Interviewer: The target is the flagellar assembly factor FliW from Actinomycetota: MALTLHSTRFGDLEVTDEESIDFPDGLVGLPGTRWALLRRDGDDAPFAWLQSLDEPDLALPVTRPETFFPGFDVVLDEGDVPADLGDPDAVDVWVVVRAIGPIEDFTANLRAPILLAGGVGRQVINRADDAPLRAPLVAGGAA

The starting binder is a nanobody, numbered sequentially along its chain: QVQLQESGGGLVQPGGSLRLSCAASGTTYIIIAMGWYRQAPGKERELVASILFEIFKYYAESVEGRFTISRDNVKNTLYLQMNSLKPEDTAMYYCRDLPKDSWGQGTQVTVSS

Predicted complex (target, then binder):
Amino acid sequence: MALTLHSTRFGDLEVTDEESIDFPDGLVGLPGTRWALLRRDGDDAPFAWLQSLDEPDLALPVTRPETFFPGFDVVLDEGDVPADLGDPDAVDVWVVVRAIGPIEDFTANLRAPILLAGGVGRQVINRADDAPLRAPLVAGGAA
Amino acid sequence: QVQLQESGGGLVQPGGSLRLSCAASGTTYIIIAMGWYRQAPGKERELVASILFEIFKYYAESVEGRFTISRDNVKNTLYLQMNSLKPEDTAMYYCRDLPKDSWGQGTQVTVSS
């Protein structure tokens, strides 16, 4: 089954069940629980977009953290492990990118990664020692 | 050891066009983020345009609508198409590999009647 959606960024879309992600607890600071993961630049591209299914103006660029952060790890306290994501080896990890201004100013939120499995998403608090809220994407970024 | 070589600069009349190229060598993989910078006499070096993969592009306000950044991943080459050139675009133009923080030697662009 596909849903038709108007996106301010992407125009008219047909969103498949496979692209649809339910976030039962939402994303921090953002409305709604229904999102789609759009791979507009191809399945192998380093970026994807989380498009709100409720808010046409709301789409977030996301990346796989290993693309830019080879030492990245997700560390959760035992009580923080989401029970509904199943096999931890089958969980996809994405991080939201702040893509504003010059590219050297782009950052990723390593503090609150997004865990995806089987159409369910959860944004979690990463307890890793080096998980900044605004980690620079490219090495030449000065503070 | 990435090496960057700019070309395509020169003298041009106001309103004219130039296309700068930056060829990257010394690597077998694609540089994921690159930019064009310029430095006019007596001024600090400033960002003109940058590109991350072929997905995100950024332009300084002073050049938006006139300049276009692009790249050819097969040739590992960065381009800057400069249209409607103005005397204030006169500067040495540098290519930069953002992850490695490596710079080319620069190519001079002079816009003069």

How does it sit?

Designer: Its CDR2 loop lays Leu52, Phe53, Ile55 and Phe56 across a largely hydrophobic patch around the target's Phe47. Binder Tyr58 rests on a neighbouring loop, while binder Tyr37 and Arg96 make polar contacts with target Glu104. All structures and outcomes here are computed predictions, not laboratory measurements.

Interviewer: Each step edits the best nanobody so far, the template. What does isoleucine 51 to tyrosine do?

Designer: It ranks lower. Ile51, in CDR2, only grazes target Ile103, and the variant has no reliable pose, so the contacts don't explain the drop.

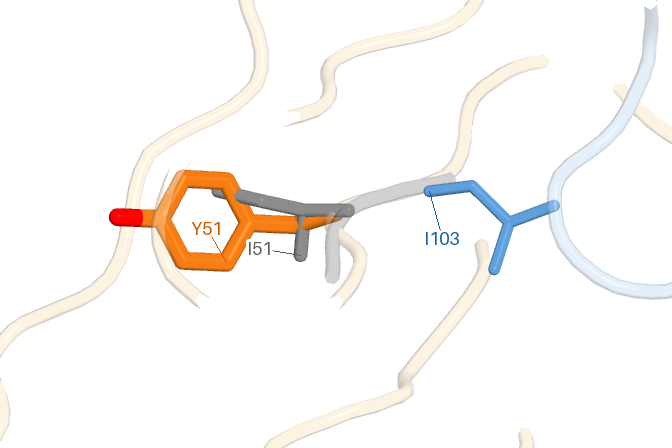
Isoleucine 51 to tyrosine, overlaid on the earlier pose, with the old side chain gray, the new one orange and target Ile103 blue. Throughout, dashed lines are the polar contacts of just the one model drawn; the description keeps to bonds found in a majority of the models.

Interviewer: And phenylalanine 53 to arginine?

Designer: That ranks worse. Phe53 lies against the target's Pro46, Phe47 and Phe68. The arginine variant cannot be placed with confidence, but a charge probably suits those nonpolar neighbours poorly.

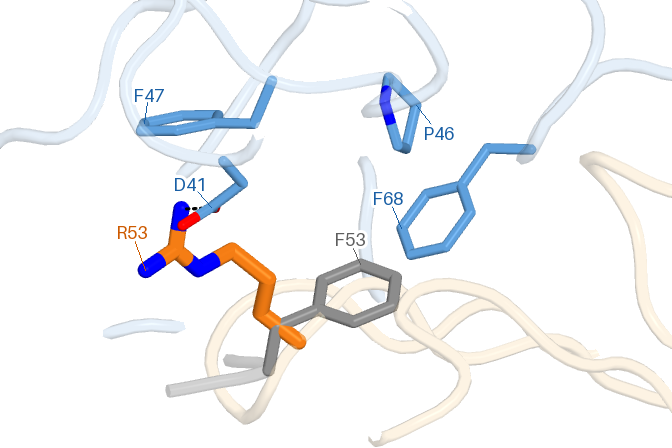
Phenylalanine 53 to arginine, with target Asp41, Pro46, Phe47 and Phe68.

Interviewer: What about tyrosine 58 to glycine?

Designer: The design ranks lower. This CDR2 ring covers target Gly101 and Pro102, and glycine has no side chain to replace it. That may be why no clear pose emerges.

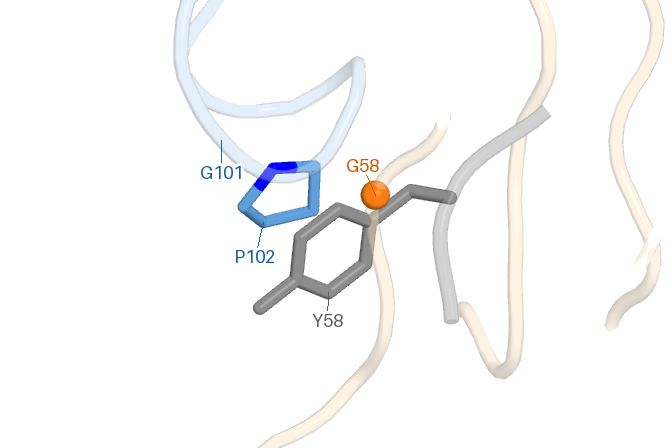
Tyrosine 58 to glycine, beside target Gly101 and Pro102.

Interviewer: Tyrosine 58 to serine, together with arginine 96 to lysine?

Designer: The pair ranks worse, and its placement is uncertain. Serine removes the ring, while the shorter lysine may disturb CDR3's salt bridge to target Glu104. Either could be responsible.

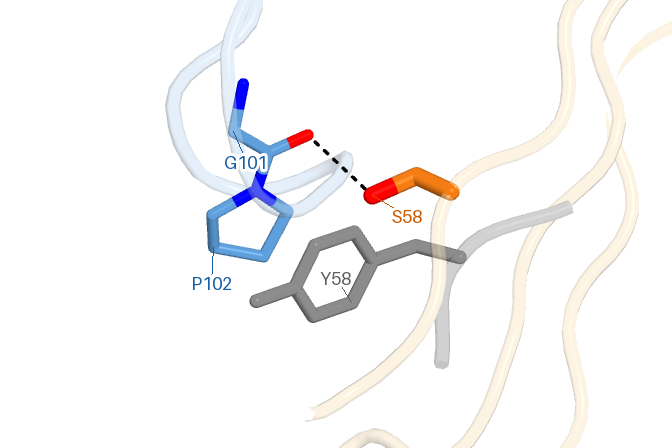
Tyrosine 58 to serine, beside target Gly101 and Pro102.

Interviewer: How does phenylalanine 56 to glutamine fare?

Designer: It ranks lower. Phe56 nestles among the target's Phe47, Trp49, Pro61, Ala99, Ile103 and Phe106. There is no trustworthy pose for the variant, but a polar amide is likely a poor substitute in such greasy surroundings.

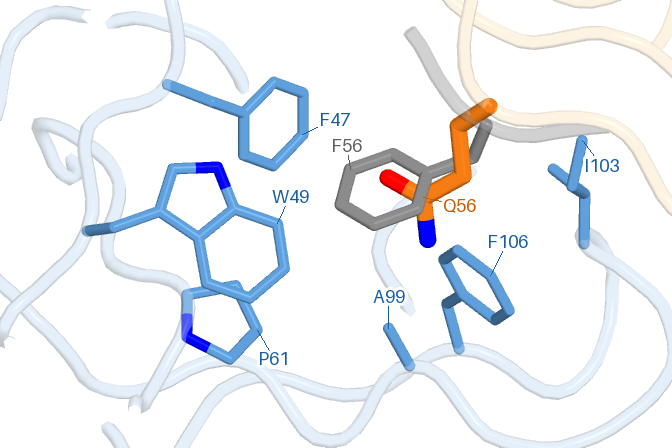
Phenylalanine 56 to glutamine, overlaid on the earlier pose, among target residues including Phe47, Trp49 and Phe106.

Interviewer: And leucine 52 to methionine?

Designer: This ranks worse too, so the starting design remains the template. Leu52 touches target Phe47, Ile103 and Phe106. Methionine is also hydrophobic, yet leaves the pose unresolved, suggesting that leucine's branched shape matters.

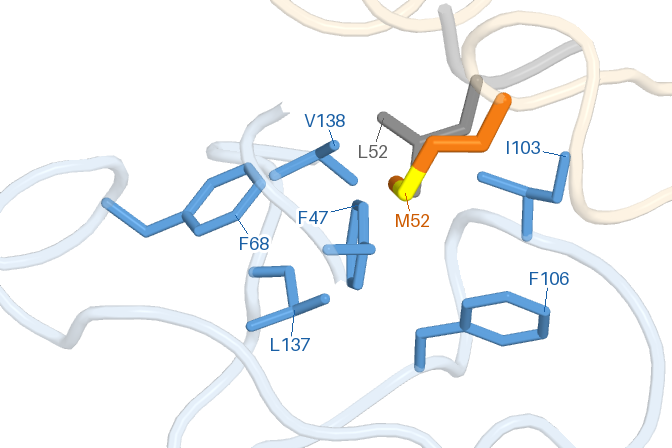
Leucine 52 to methionine, with target Phe47, Phe68, Ile103 and Phe106.

Interviewer: What happens with proline 99 to isoleucine?

Designer: It ranks about the same and is not kept. Pro99, in CDR3, only brushes target Ala139, whereas isoleucine reaches target Phe68. Binder Leu98 gains a backbone hydrogen bond to target Ala139, and binder Ile55 loses target Pro46. The added contacts bring no net benefit.

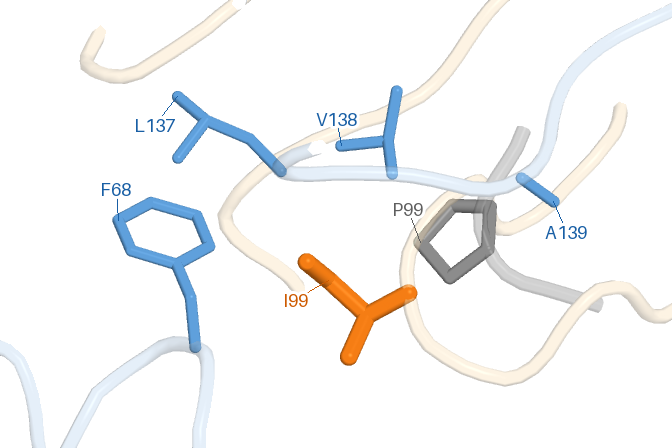
Proline 99 to isoleucine, near target Phe68, Val138 and Ala139.

Interviewer: Tyrosine 58 to phenylalanine?

Designer: It ranks roughly level, and the template keeps tyrosine. Phenylalanine covers the same target Gly101 and Pro102, so the ring seems to matter and the hydroxyl seems dispensable.

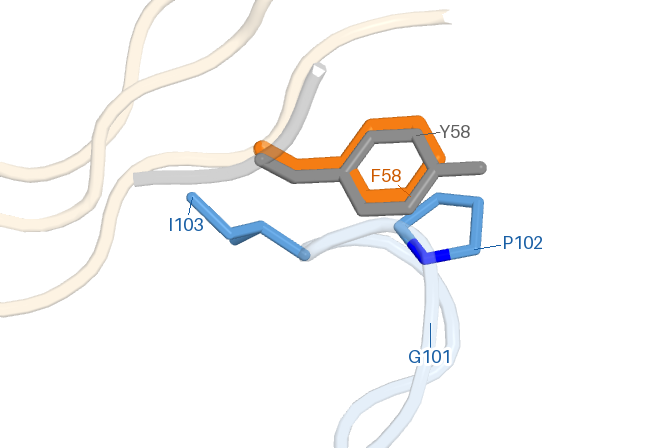
Tyrosine 58 to phenylalanine, with target Gly101, Pro102 and Ile103.

Interviewer: And proline 99 to methionine?

Designer: That ranks higher and becomes the template. Met99 reaches target Phe68, binder Leu98 and Asp101 engage target Ala139, and binder Tyr37 meets target Ala142. Isoleucine produced similar contacts without ranking higher, so perhaps methionine's longer, flexible chain fits the aromatic ring more comfortably.

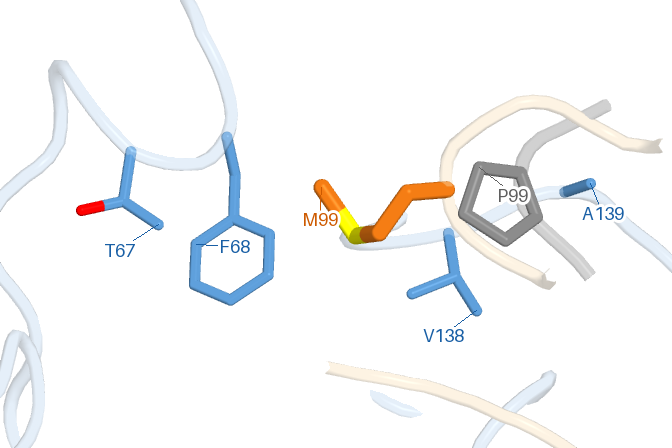
Proline 99 to methionine, near target Thr67, Phe68, Val138 and Ala139.

Interviewer: What about arginine 96 to tyrosine?

Designer: The variant ranks far worse. In the template, Arg96 forms a salt bridge with target Glu104 and a hydrogen bond to the backbone of target Gly140. Tyrosine lacks the positive charge, which may explain why no convincing pose remains.

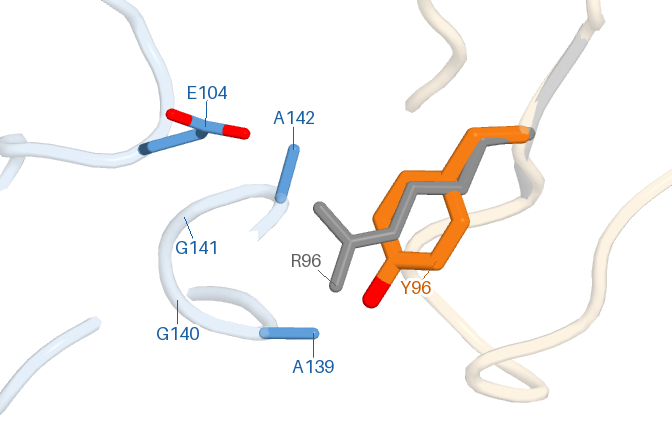
Arginine 96 to tyrosine, overlaid on the earlier pose, with target Glu104 and Ala139 through Ala142.

Interviewer: Phenylalanine 53 to tyrosine?

Designer: It ranks better and is carried forward. In the template, Phe53 touches only target Pro46, while tyrosine lies against target Ala45, Pro46 and Phe47. Unlike arginine, it preserves the ring, and its broader packing plausibly outweighs binder Phe56 losing target Pro61.

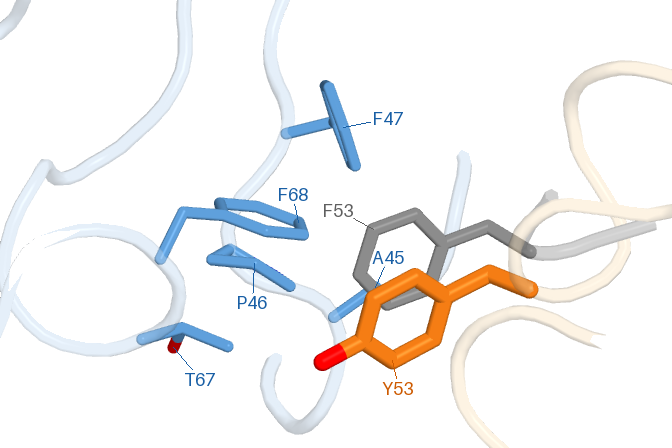
Phenylalanine 53 to tyrosine, with target Ala45, Pro46 and Phe47.

Interviewer: How does serine 50 to asparagine do?

Designer: Its rank is essentially unchanged, so the template stays. Ser50, in CDR2, touches target Ile103. Asparagine keeps that contact and adds hydrogen bonds to that residue's backbone and to target Glu104. Binder Arg96 loses a bond to the backbone of target Gly141, possibly offsetting the gain.

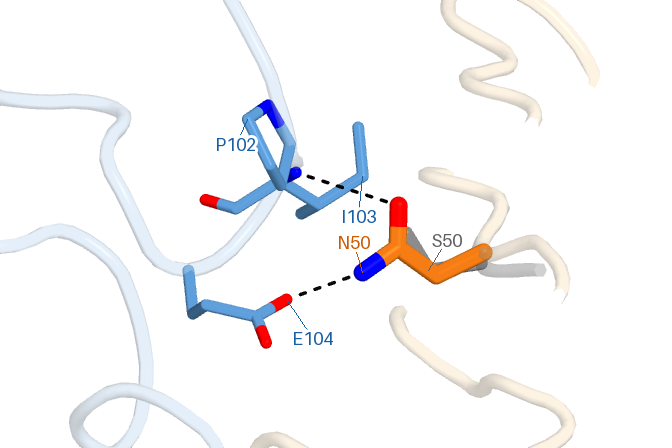
Serine 50 to asparagine, beside target Pro102, Ile103 and Glu104.

Interviewer: Aspartate 101 to asparagine?

Designer: That ranks lower. Both side chains at this CDR3 position rest on target Ala139, so the contacts offer no explanation, although the negative charge may matter.

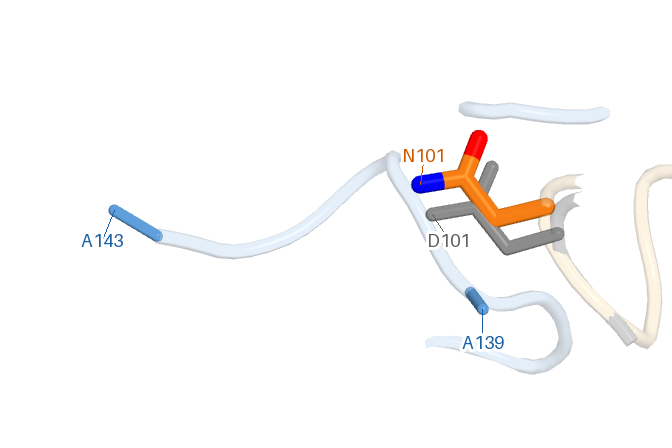
Aspartate 101 to asparagine, near target Ala139 and Ala143.

Interviewer: What about isoleucine 32 to proline, with serine 50 to asparagine?

Designer: Together they rank higher, and both enter the template. In CDR1, proline largely gives up isoleucine's contact with target Phe68, while Asn50 again bonds to target Ile103 and Glu104. Binder Leu98, Met99 and Asp101 gain contacts with target Ile103, Val138 and Gly140 respectively, though others go, including binder Arg96's bond to target Gly140. Asparagine alone made little difference, so proline appears to contribute, perhaps by reshaping its loop, but it may need its partner.

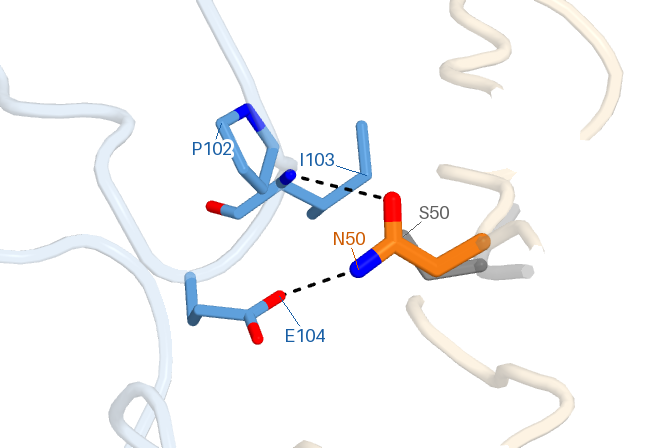
Serine 50 to asparagine within the paired edit, with target Pro102, Ile103 and Glu104.

Interviewer: Tyrosine 58 to isoleucine, plus methionine 99 to leucine?

Designer: The combination ranks far lower. Binder Ile58 touches target Ile103 instead of Gly101 and Pro102, and binder Leu99 keeps target Val138 but loses Phe68. Both replacements are hydrophobic, so shape and reach are the likely problems, though their effects cannot be separated.

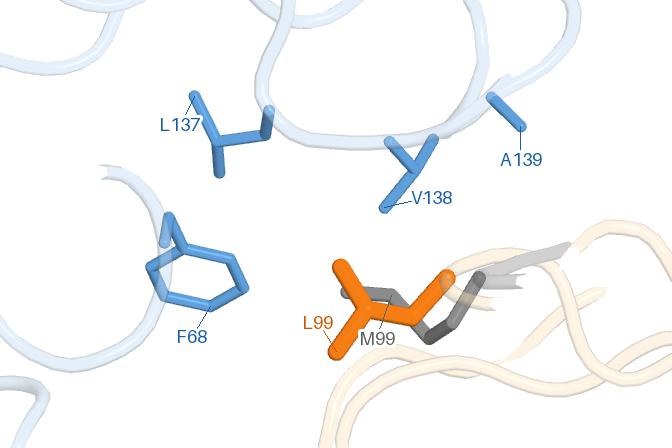
Methionine 99 to leucine, near target Phe68, Val138 and Ala139.

Interviewer: And isoleucine 55 to tyrosine, with tyrosine 58 to glutamine?

Designer: They rank far worse. Tyr55 keeps isoleucine's contacts with target Asp41 and Phe47 and adds a hydrogen bond to the aspartate. Gln58 bonds to the target backbone at Gly101 and Ile103. However, binder Asn50 loses target Ile103, and the binder's framework Leu47 loses target Pro102. The new hydrogen bonds apparently fail to repay the missing ring and disturbed neighbours, but neither edit is isolated.

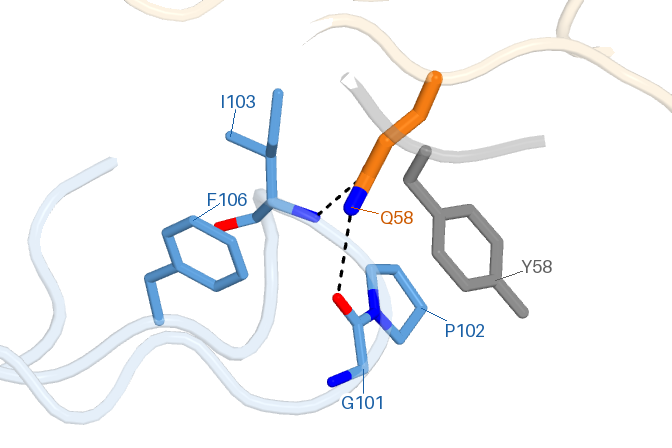
Tyrosine 58 to glutamine, with target Gly101, Pro102, Ile103 and Phe106.

Interviewer: Leucine 52 to tyrosine, with tyrosine 58 to asparagine?

Designer: This pair ranks far lower and has no dependable pose. Tyrosine may crowd the space Leu52 fills among target Phe47, Phe68, Ile103 and Phe106, while asparagine removes the ring over target Gly101 and Pro102. Either or both could account for it.

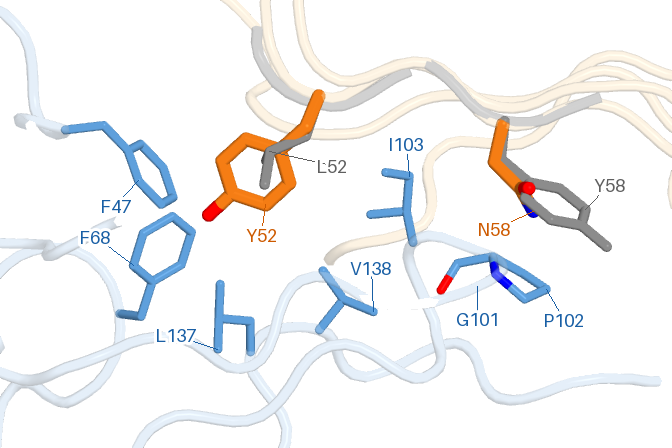
Leucine 52 to tyrosine and tyrosine 58 to asparagine, overlaid on the earlier pose, with target Phe47, Phe68, Gly101 and Pro102.

Interviewer: Which design is best overall?

Designer: The one combining isoleucine 32 to proline, serine 50 to asparagine, phenylalanine 53 to tyrosine and proline 99 to methionine. It ranks far higher than the start, and its predicted interface is moderately confident.

Its sequence is: QVQLQESGGGLVQPGGSLRLSCAASGTTYIIPAMGWYRQAPGKERELVANILYEIFKYYAESVEGRFTISRDNVKNTLYLQMNSLKPEDTAMYYCRDLMKDSWGQGTQVTVSS

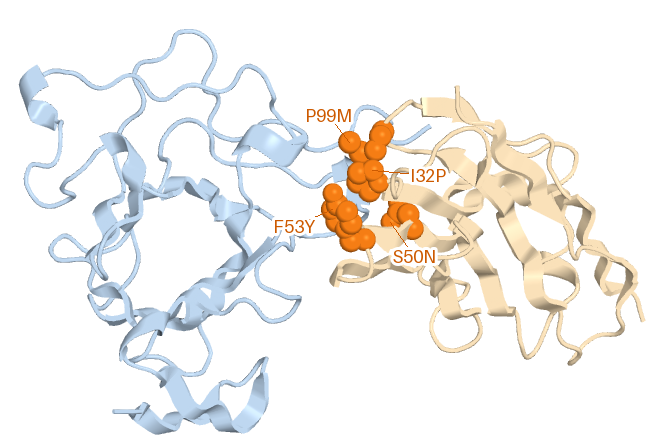
The final complex, with the target pale blue, the binder pale orange and side chains that differ from the start as orange spheres.

Interviewer: So what does this target want from a binder?

Designer: The predictions favor hydrophobic CDR2 side chains against the target patch around Phe47: leucine at binder position 52, phenylalanine at 56 and a ring at 53, preferably tyrosine. Binder position 58 needs a ring over target Gly101 and Pro102, either tyrosine or phenylalanine, and position 99 does best with methionine reaching target Phe68.

Near target Glu104, they favor polar partners: binder Tyr37, and Asn50 when accompanied by Pro32. They also favor keeping binder Asp101 and Arg96, although the arginine's salt bridge is not among the final predicted contacts. Avoid trading the interface rings for small, charged or amide side chains, and don't assume that extra hydrogen bonds mean tighter predicted binding.